# Side-chain swaps in a minibinder for 6-carboxy-5,6,7,8-tetrahydropterin synthase

The target is bacterial 6-carboxy-5,6,7,8-tetrahydropterin synthase: MAGSGEGDRILNQRLFEVKVISSFAAAHNLKDFRGKCENLHGHNWKVEVVLRGESLESNGILVDFGEVKAATREALEEVDHKYLNELPFFSQNNPSSENVARFLFEKLSTKLNTGNRRLLSVSAWESADACATYMEF

The starting binder is: RLTLGDALEELVESGSDDVEEYPIVDEDDLSIPLQVIFLPRRDGDILTVHAIVANKDGPVVKDEVFEILLV

Predicted structure:
């Protein structure tokens, strides 16, 4: 019985992962849970986009890096050099790094997902040592 | 004691193309403290600066774009 369960096979599945890194600059105010706006801040966000899949295409790649970079750049144009709070998505969602990551994930998954690979995560680093990640398994 | 124009001059002279923050004062009432966030983007000899100005606790009071020819 040991070593033959479905749980063991799931843990041993082979996966491929592709990561692309990009960046954008924007300004935002956050509202805290007490309703008070924080001061206006600007950041250079680093963005990491991760795709995952179980098999490669016939040419031996999961996805072309250029394709991922281009899709990422296109999505970033909607937030880059913007005051995030005035954008429609962020009028309903506090423009936190978490929601920036979610916004970008939603924009990218429709462009990059196929039956063979999926967008796993988007991470938004608001500084060199702090990030928020949105994921869908 | 910078106004928006003064801070913009400092940004340009600094050569920065990163997000920059400056404390400034209102041009019409120098006793009113404000803050500006500059979002500069350089394309060749043109620096495009999106400037967002806010009160300490309030909403944005100015949202302007400057195009500056670099020499």
């Amino acid at each position: 019985m040991a070593g033959s369960g479905e749980g063991d096979r799931i843990l041993n599945q082979r996966l491929f992962e592709v990561k692309v890194i990009s960046s954008f600059a924007a300004a935002h105010n956050l509202k805290d849970f007490r309703g008070k706006c924080e001061n206006l801040h600007g950041h250079n966000w680093k963005v990491e986009v991760v795709l995952r899949g179980e098999s490669l295409e016939s040419n031996g790649i999961l996805v072309d890096f250029g394709e991922v970079k281009a899709a990422t750049r296109e999505a970033l144009e909607e937030v880059d050099h913007k005051y995030l709070n005035e954008l429609p998505f962020f009028s309903q969602n506090n423009p936190s790094s978490e929601n920036v990551a979610r916004f970008l994930f939603e924009k990218l998954s429709t462009k990059l997902n196929t039956g063979n690979r999926r967008l796993l995560s988007v991470s938004a680093w608001e500084s060199a040592d702090a990030c928020a990640t949105y994921m869908e398994f | 004691r910078l106004t928006l124009g003064d801070a913009l001059e400092e940004l340009v002279e600094s050569g920065s193309d990163d997000v920059e923050e400056y404390p400034i004062v209102d041009e019409d009432d120098l006793s009113i403290p404000l803050q500006v966030i500059f979002l500069p983007r350089r394309d060749g000899d043109i620096l495009t600066v999106h400037a967002i100005v806010a009160n300490k606790d309030g909403p944005v009071v100015k949202d302007e774009v400057f195009e500056i020819l670099l020499v």

All structures and changes in binding here come from computation, not measurement.

Round 1. Q: A colleague expects the binder swap Val19Pro to weaken binding. Is that so? A: No, predicted binding is comparable. In this loop, proline keeps valine's contacts with target Ala25 and Gly42 and adds His43 and Asn44. Binder Asp18 gains a hydrogen bond to target Asn44, while binder Leu39 leaves target Ala25. The exchange brings no clear benefit, and the starting design remains the current lead.

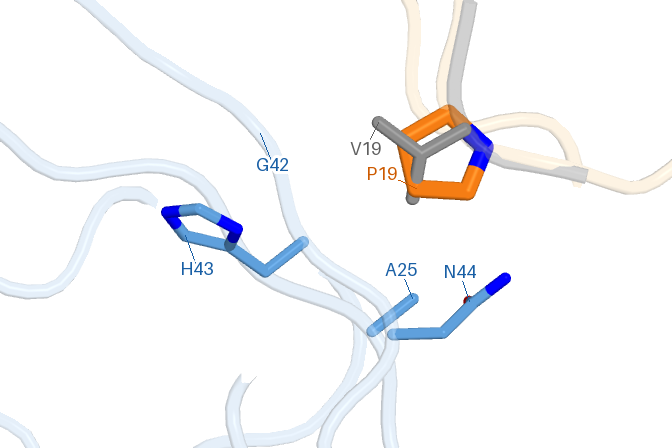
Val19Pro beside target Ala25, Gly42, His43 and Asn44, with the old side chain gray, the new one orange and target residues blue. These views use one predicted model apiece and draw its polar contacts as dashes; some don't hold up in repeat predictions, and the text doesn't count them.

Round 2. Q: With His50Thr, is binding tightened or loosened? A: Seemingly neither, in the prediction. Histidine on the binder's third strand hydrogen-bonds to the backbone of target His81, a residue that threonine only grazes. That bond appears dispensable, and the current lead is unchanged.

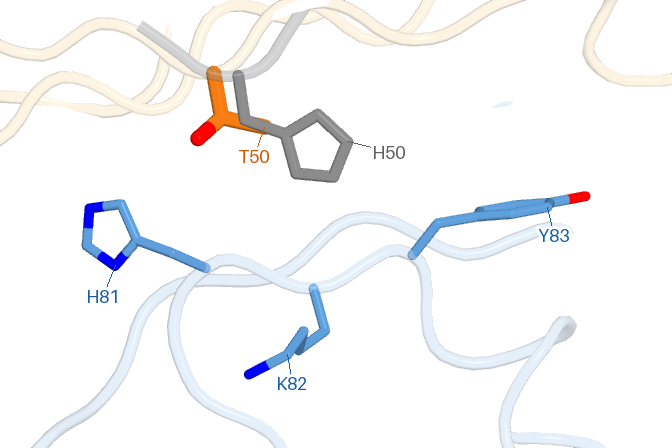
His50Thr near target His81, Lys82 and Tyr83.

Round 3. Q: Ile52Phe makes a better binder than the current lead: agree or disagree? A: Agree, it is predicted to bind better. Isoleucine on the third strand touches target Leu40 and Tyr83; phenylalanine meets Ala27, Lys82 and Tyr83, perhaps filling this patch more fully. The backbones of binder Asp57 and Gly58 gain hydrogen bonds to target Asn39 and Asn29, respectively, and binder Val60 reaches target Leu40. Binder Val19 loses target Ala25, and binder His50 loses its hydrogen bond. The swap is carried forward.

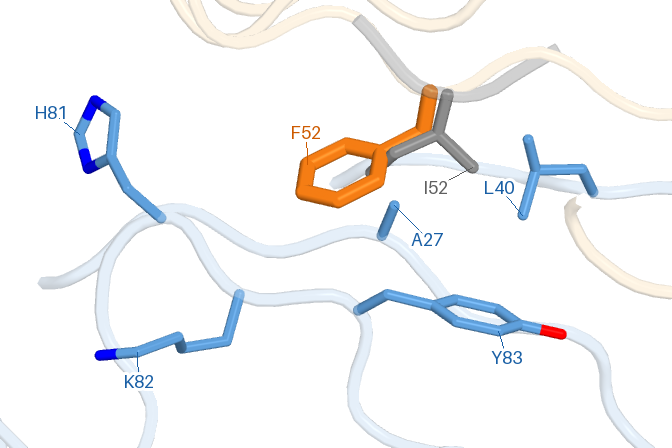
Ile52Phe among target Ala27, Leu40, Lys82 and Tyr83.

Round 4. Q: Does binding survive Asp63Gln intact? A: Yes, and it is predicted to improve. Aspartate on the fourth strand holds a negative charge near the likewise negative target Glu86. Neutral glutamine hydrogen-bonds to that residue, plausibly turning repulsion into attraction. Although binder Ile37 loses contact with target Ala27, the swap joins the current lead.

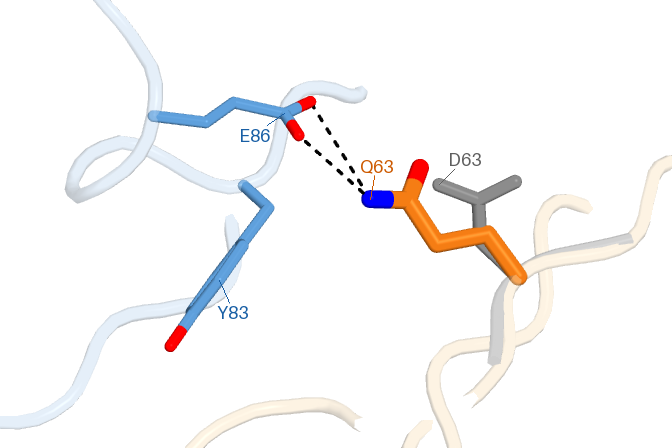
Asp63Gln beside target Tyr83 and Glu86.

Round 5. Q: Is Val60Asp predicted to strengthen or weaken binding? A: It is predicted to weaken it. This loop valine rests against target Leu40 and Tyr83, its backbone hydrogen-bonding to the latter; aspartate makes no lasting contact. Hydrogen bonds from binder Gln35 to the target Leu40 backbone and from binder Gly58 to target Asn29 also go. Binder Val61 takes over the packing and binder Asp18 bonds to target Asn44, but a charge probably suits this greasy patch poorly. Valine stays.

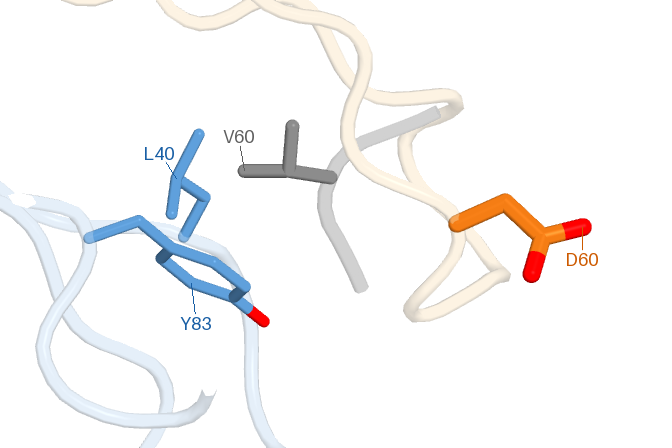
Val60Asp with target Leu40 and Tyr83.

Round 6. Q: True or false: the Gly58Leu variant binds less tightly than the current lead? A: True, as modelled. The loop glycine's backbone bond to target Asn29 disappears, and leucine finds no stable partner. Binder Pro59 now touches that asparagine, but binder Gln35 and Val60 lose their hydrogen bonds. Glycine, which is retained, may permit a loop shape that leucine resists.

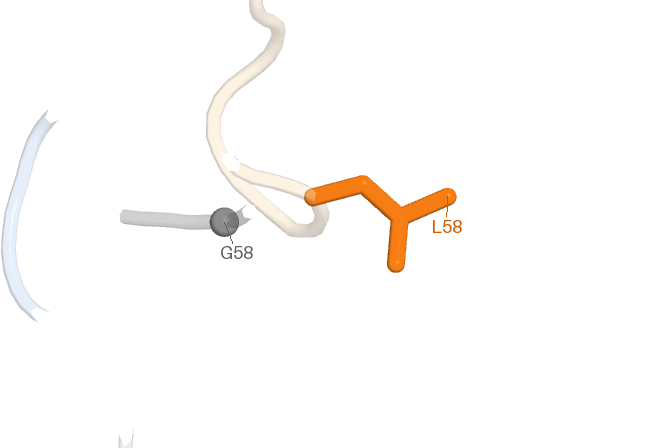
Gly58Leu, with no target residue near enough to be drawn.

Round 7. Q: My colleague thinks Val60Phe binds more poorly than the current lead. Do you? A: Yes, the prediction sides with your colleague. Phenylalanine still touches target Tyr83 but gives up valine's backbone bond to it and the contact with target Leu40. Binder Gly58 also loses its bond to target Asn29. The ring may be too bulky for the loop to settle, and the swap is dropped.

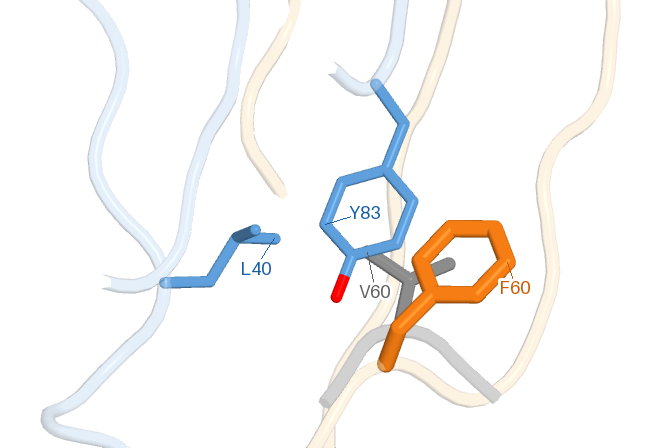
Val60Phe with target Leu40 and Tyr83.

Round 8. Q: Does Leu39Val tighten or loosen binding? A: It loosens it, by the look of the prediction. Leucine on the second strand spans target Ala25, Ala26 and His81, whereas the shorter valine misses Ala26. Binder Ile37 regains target Ala27, apparently without making up for the lost reach. Leucine stays.

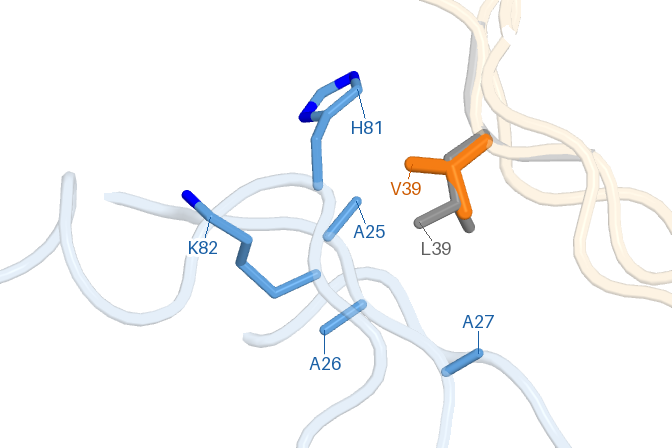
Leu39Val near target Ala25, Ala26, Ala27 and His81.

Round 9. Q: Ile37Lys improves on the current lead: agree or disagree? A: Disagree; predicted binding is far worse. Isoleucine on the second strand lies against target Leu40 and His41. With lysine, the binder cannot be placed reliably, so there are no new contacts to interpret. The cost of burying a charge is one possible cause, and the swap is set aside.

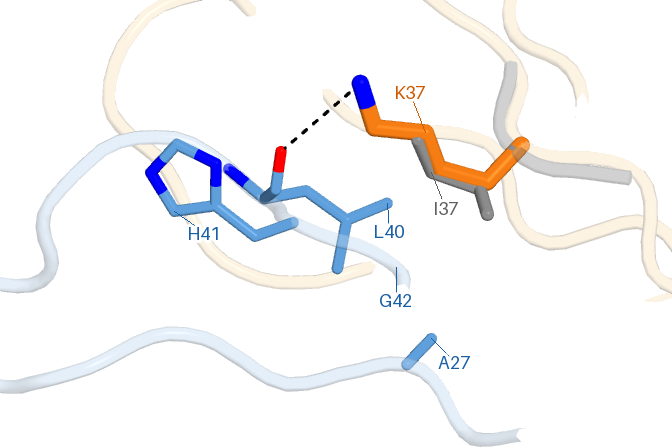
Ile37Lys with target Ala27, Leu40, His41 and Gly42.

Round 10. Q: Does binding come through Leu69Pro intact? A: Yes, computed binding is about the same. Neither residue at this fourth-strand position keeps in contact with the target. Proline often disrupts strands, but any disturbance here seems to spare the interface. The current lead keeps leucine.

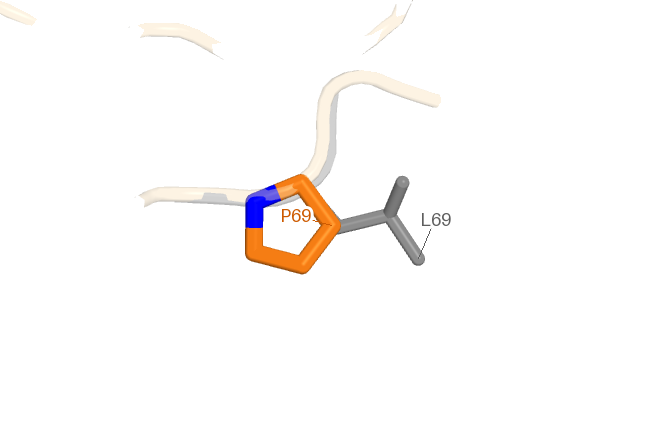
Leu69Pro, with no target residue close enough to show.

Round 11. Q: Should we expect Ile37Val to strengthen or weaken binding? A: It is predicted to strengthen it. Valine keeps isoleucine's contacts with target Leu40 and His41 and adds Ala27. Binder Glu21 also gains hydrogen bonds to target His41 and the backbone of Gly42. A smaller side chain that is still nonpolar and suited to a strand may let the surfaces fit more closely. The swap enters the current lead.

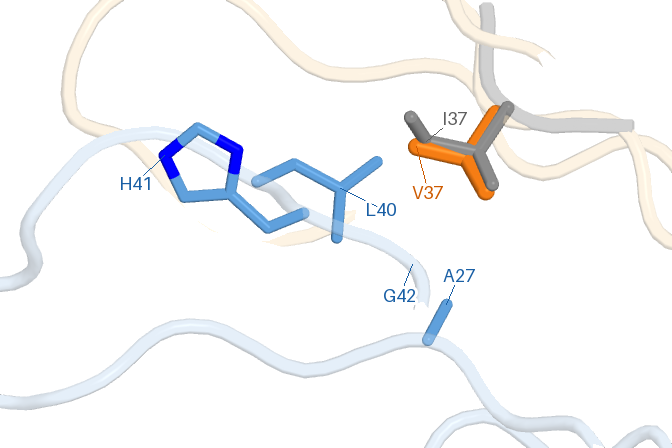
Ile37Val with target Ala27, Leu40, His41 and Gly42.

Round 12. Q: True or false: Glu21Pro holds the target less tightly than the current lead does? A: False; predicted binding is roughly equal. Proline on the first strand forfeits glutamate's hydrogen bonds and only brushes target Leu40 and His41. Binder Gln35 loses its bond too, but a new backbone-to-backbone hydrogen bond between binder Val19 and target Gly42 may compensate. Glutamate stays.

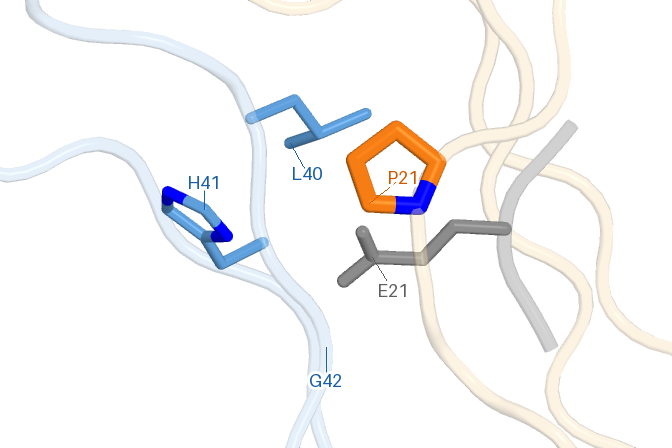
Glu21Pro beside target Leu40, His41 and Gly42.

Round 13. Q: A colleague suspects that Phe52Trp binds more poorly than the current lead. What is your opinion? A: It is indeed predicted to bind far more poorly. Tryptophan retains phenylalanine's contacts with target Ala27, Lys82 and Tyr83 and adds His81, but binder Gln63 loses its bond to target Glu86. The larger ring may crowd the site, though the contacts do not fully explain so large a drop. Phenylalanine is kept.

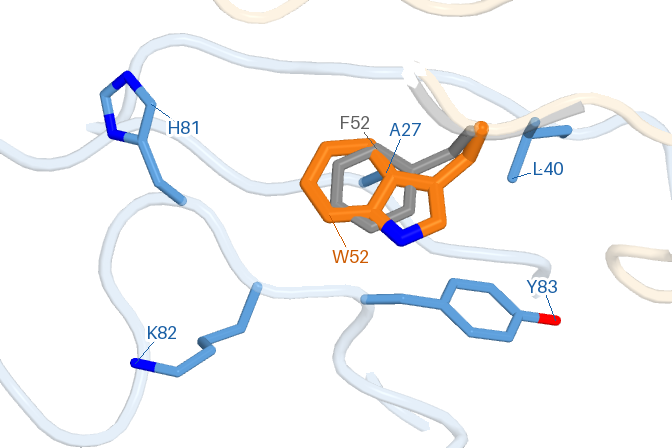
Phe52Trp among target Ala27, His81, Lys82 and Tyr83.

Round 14. Q: With Leu39Met, is binding tighter or looser? A: Looser, as modelled. Methionine keeps leucine's partners and adds target Ala27, while binder Val37 reaches target Gly42. However, the backbone of binder Pro40 loses its hydrogen bond to target His81. That loss, or methionine's greater flexibility, may outweigh the added packing, and the current lead stands.

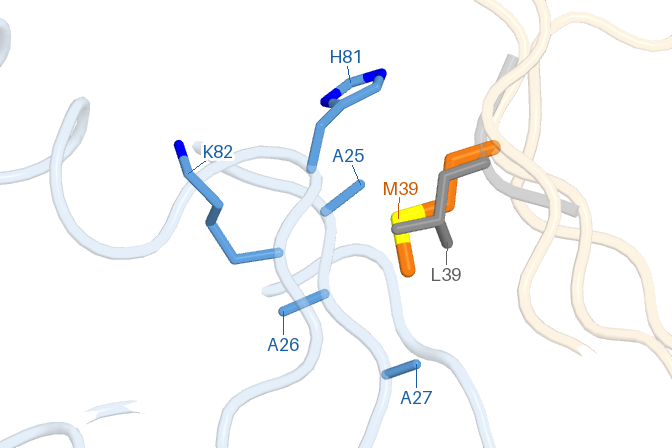
Leu39Met near target Ala25, Ala26, Ala27 and His81.

Round 15. Q: Ala54Met gives a better binder than the current lead: do you agree? A: No, it is expected to bind far worse. Alanine on the third strand sits against target Leu40, and methionine also reaches Asn39. Binder Asp57 and Gly58 lose their backbone bonds to target Asn39 and Asn29, suggesting that the extra bulk displaces their loop. Alanine stays.

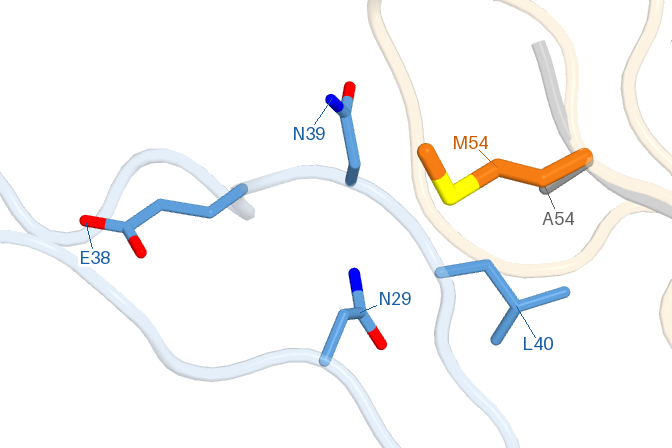
Ala54Met beside target Asn29, Glu38, Asn39 and Leu40.

Round 16. Q: Does binding survive Leu39Tyr intact? A: No, it is predicted to weaken greatly. Leucine fits against target Ala25, Ala26 and His81, but the tyrosine variant yields no trustworthy arrangement to inspect. Taken with valine and methionine, this suggests a site matched to leucine's size and shape. The swap is not kept.

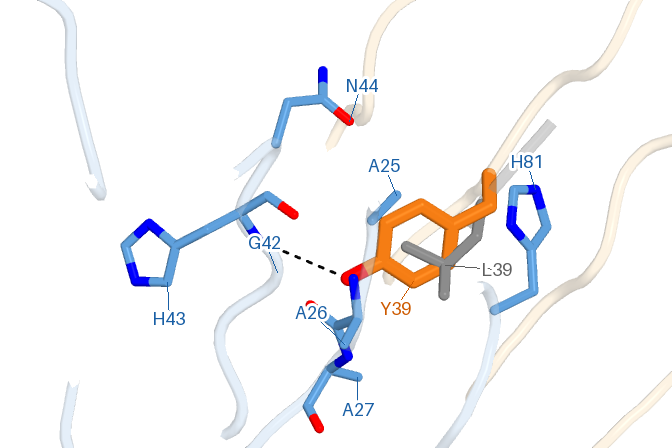
Leu39Tyr with target Ala25, Ala26, Ala27 and His81.

The best design overall carries Ile37Val, Ile52Phe and Asp63Gln and is predicted to bind far better than the start: RLTLGDALEELVESGSDDVEEYPIVDEDDLSIPLQVVFLPRRDGDILTVHAFVANKDGPVVKQEVFEILLV

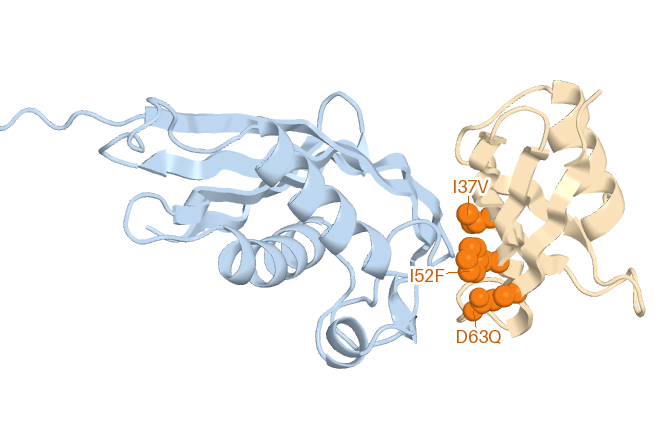
The final complex, with the target pale blue, the binder pale orange and side chains that differ from the start as orange spheres.

For this target, the predictions favor closely sized nonpolar side chains at the center of the interface. These are binder Val37 against target Ala27, Leu40 and His41; binder Leu39 against target Ala25, Ala26 and His81; and binder Phe52 against target Ala27, Lys82 and Tyr83. Alongside them, binder Ala54 and Val60 cover target Leu40, with the valine also meeting Tyr83.

Around that center, the predictions favor glycine at binder position 58, whose backbone bonds to target Asn29, and a neutral hydrogen-bonding side chain at binder position 63, facing target Glu86. Binder Arg41 forms a salt bridge with target Asp80, though no swap tests its worth. Binder positions 19, 21, 50 and 69 tolerate the swaps tried.

In the binder, the predictions argue against lysine at 37, aspartate at 60 or 63, replacing leucine at 39, and bulk beyond Phe52, Ala54, Gly58 or Val60. A side chain that touches more of the target can still lower predicted affinity, so check whether the neighboring hydrogen bonds survive.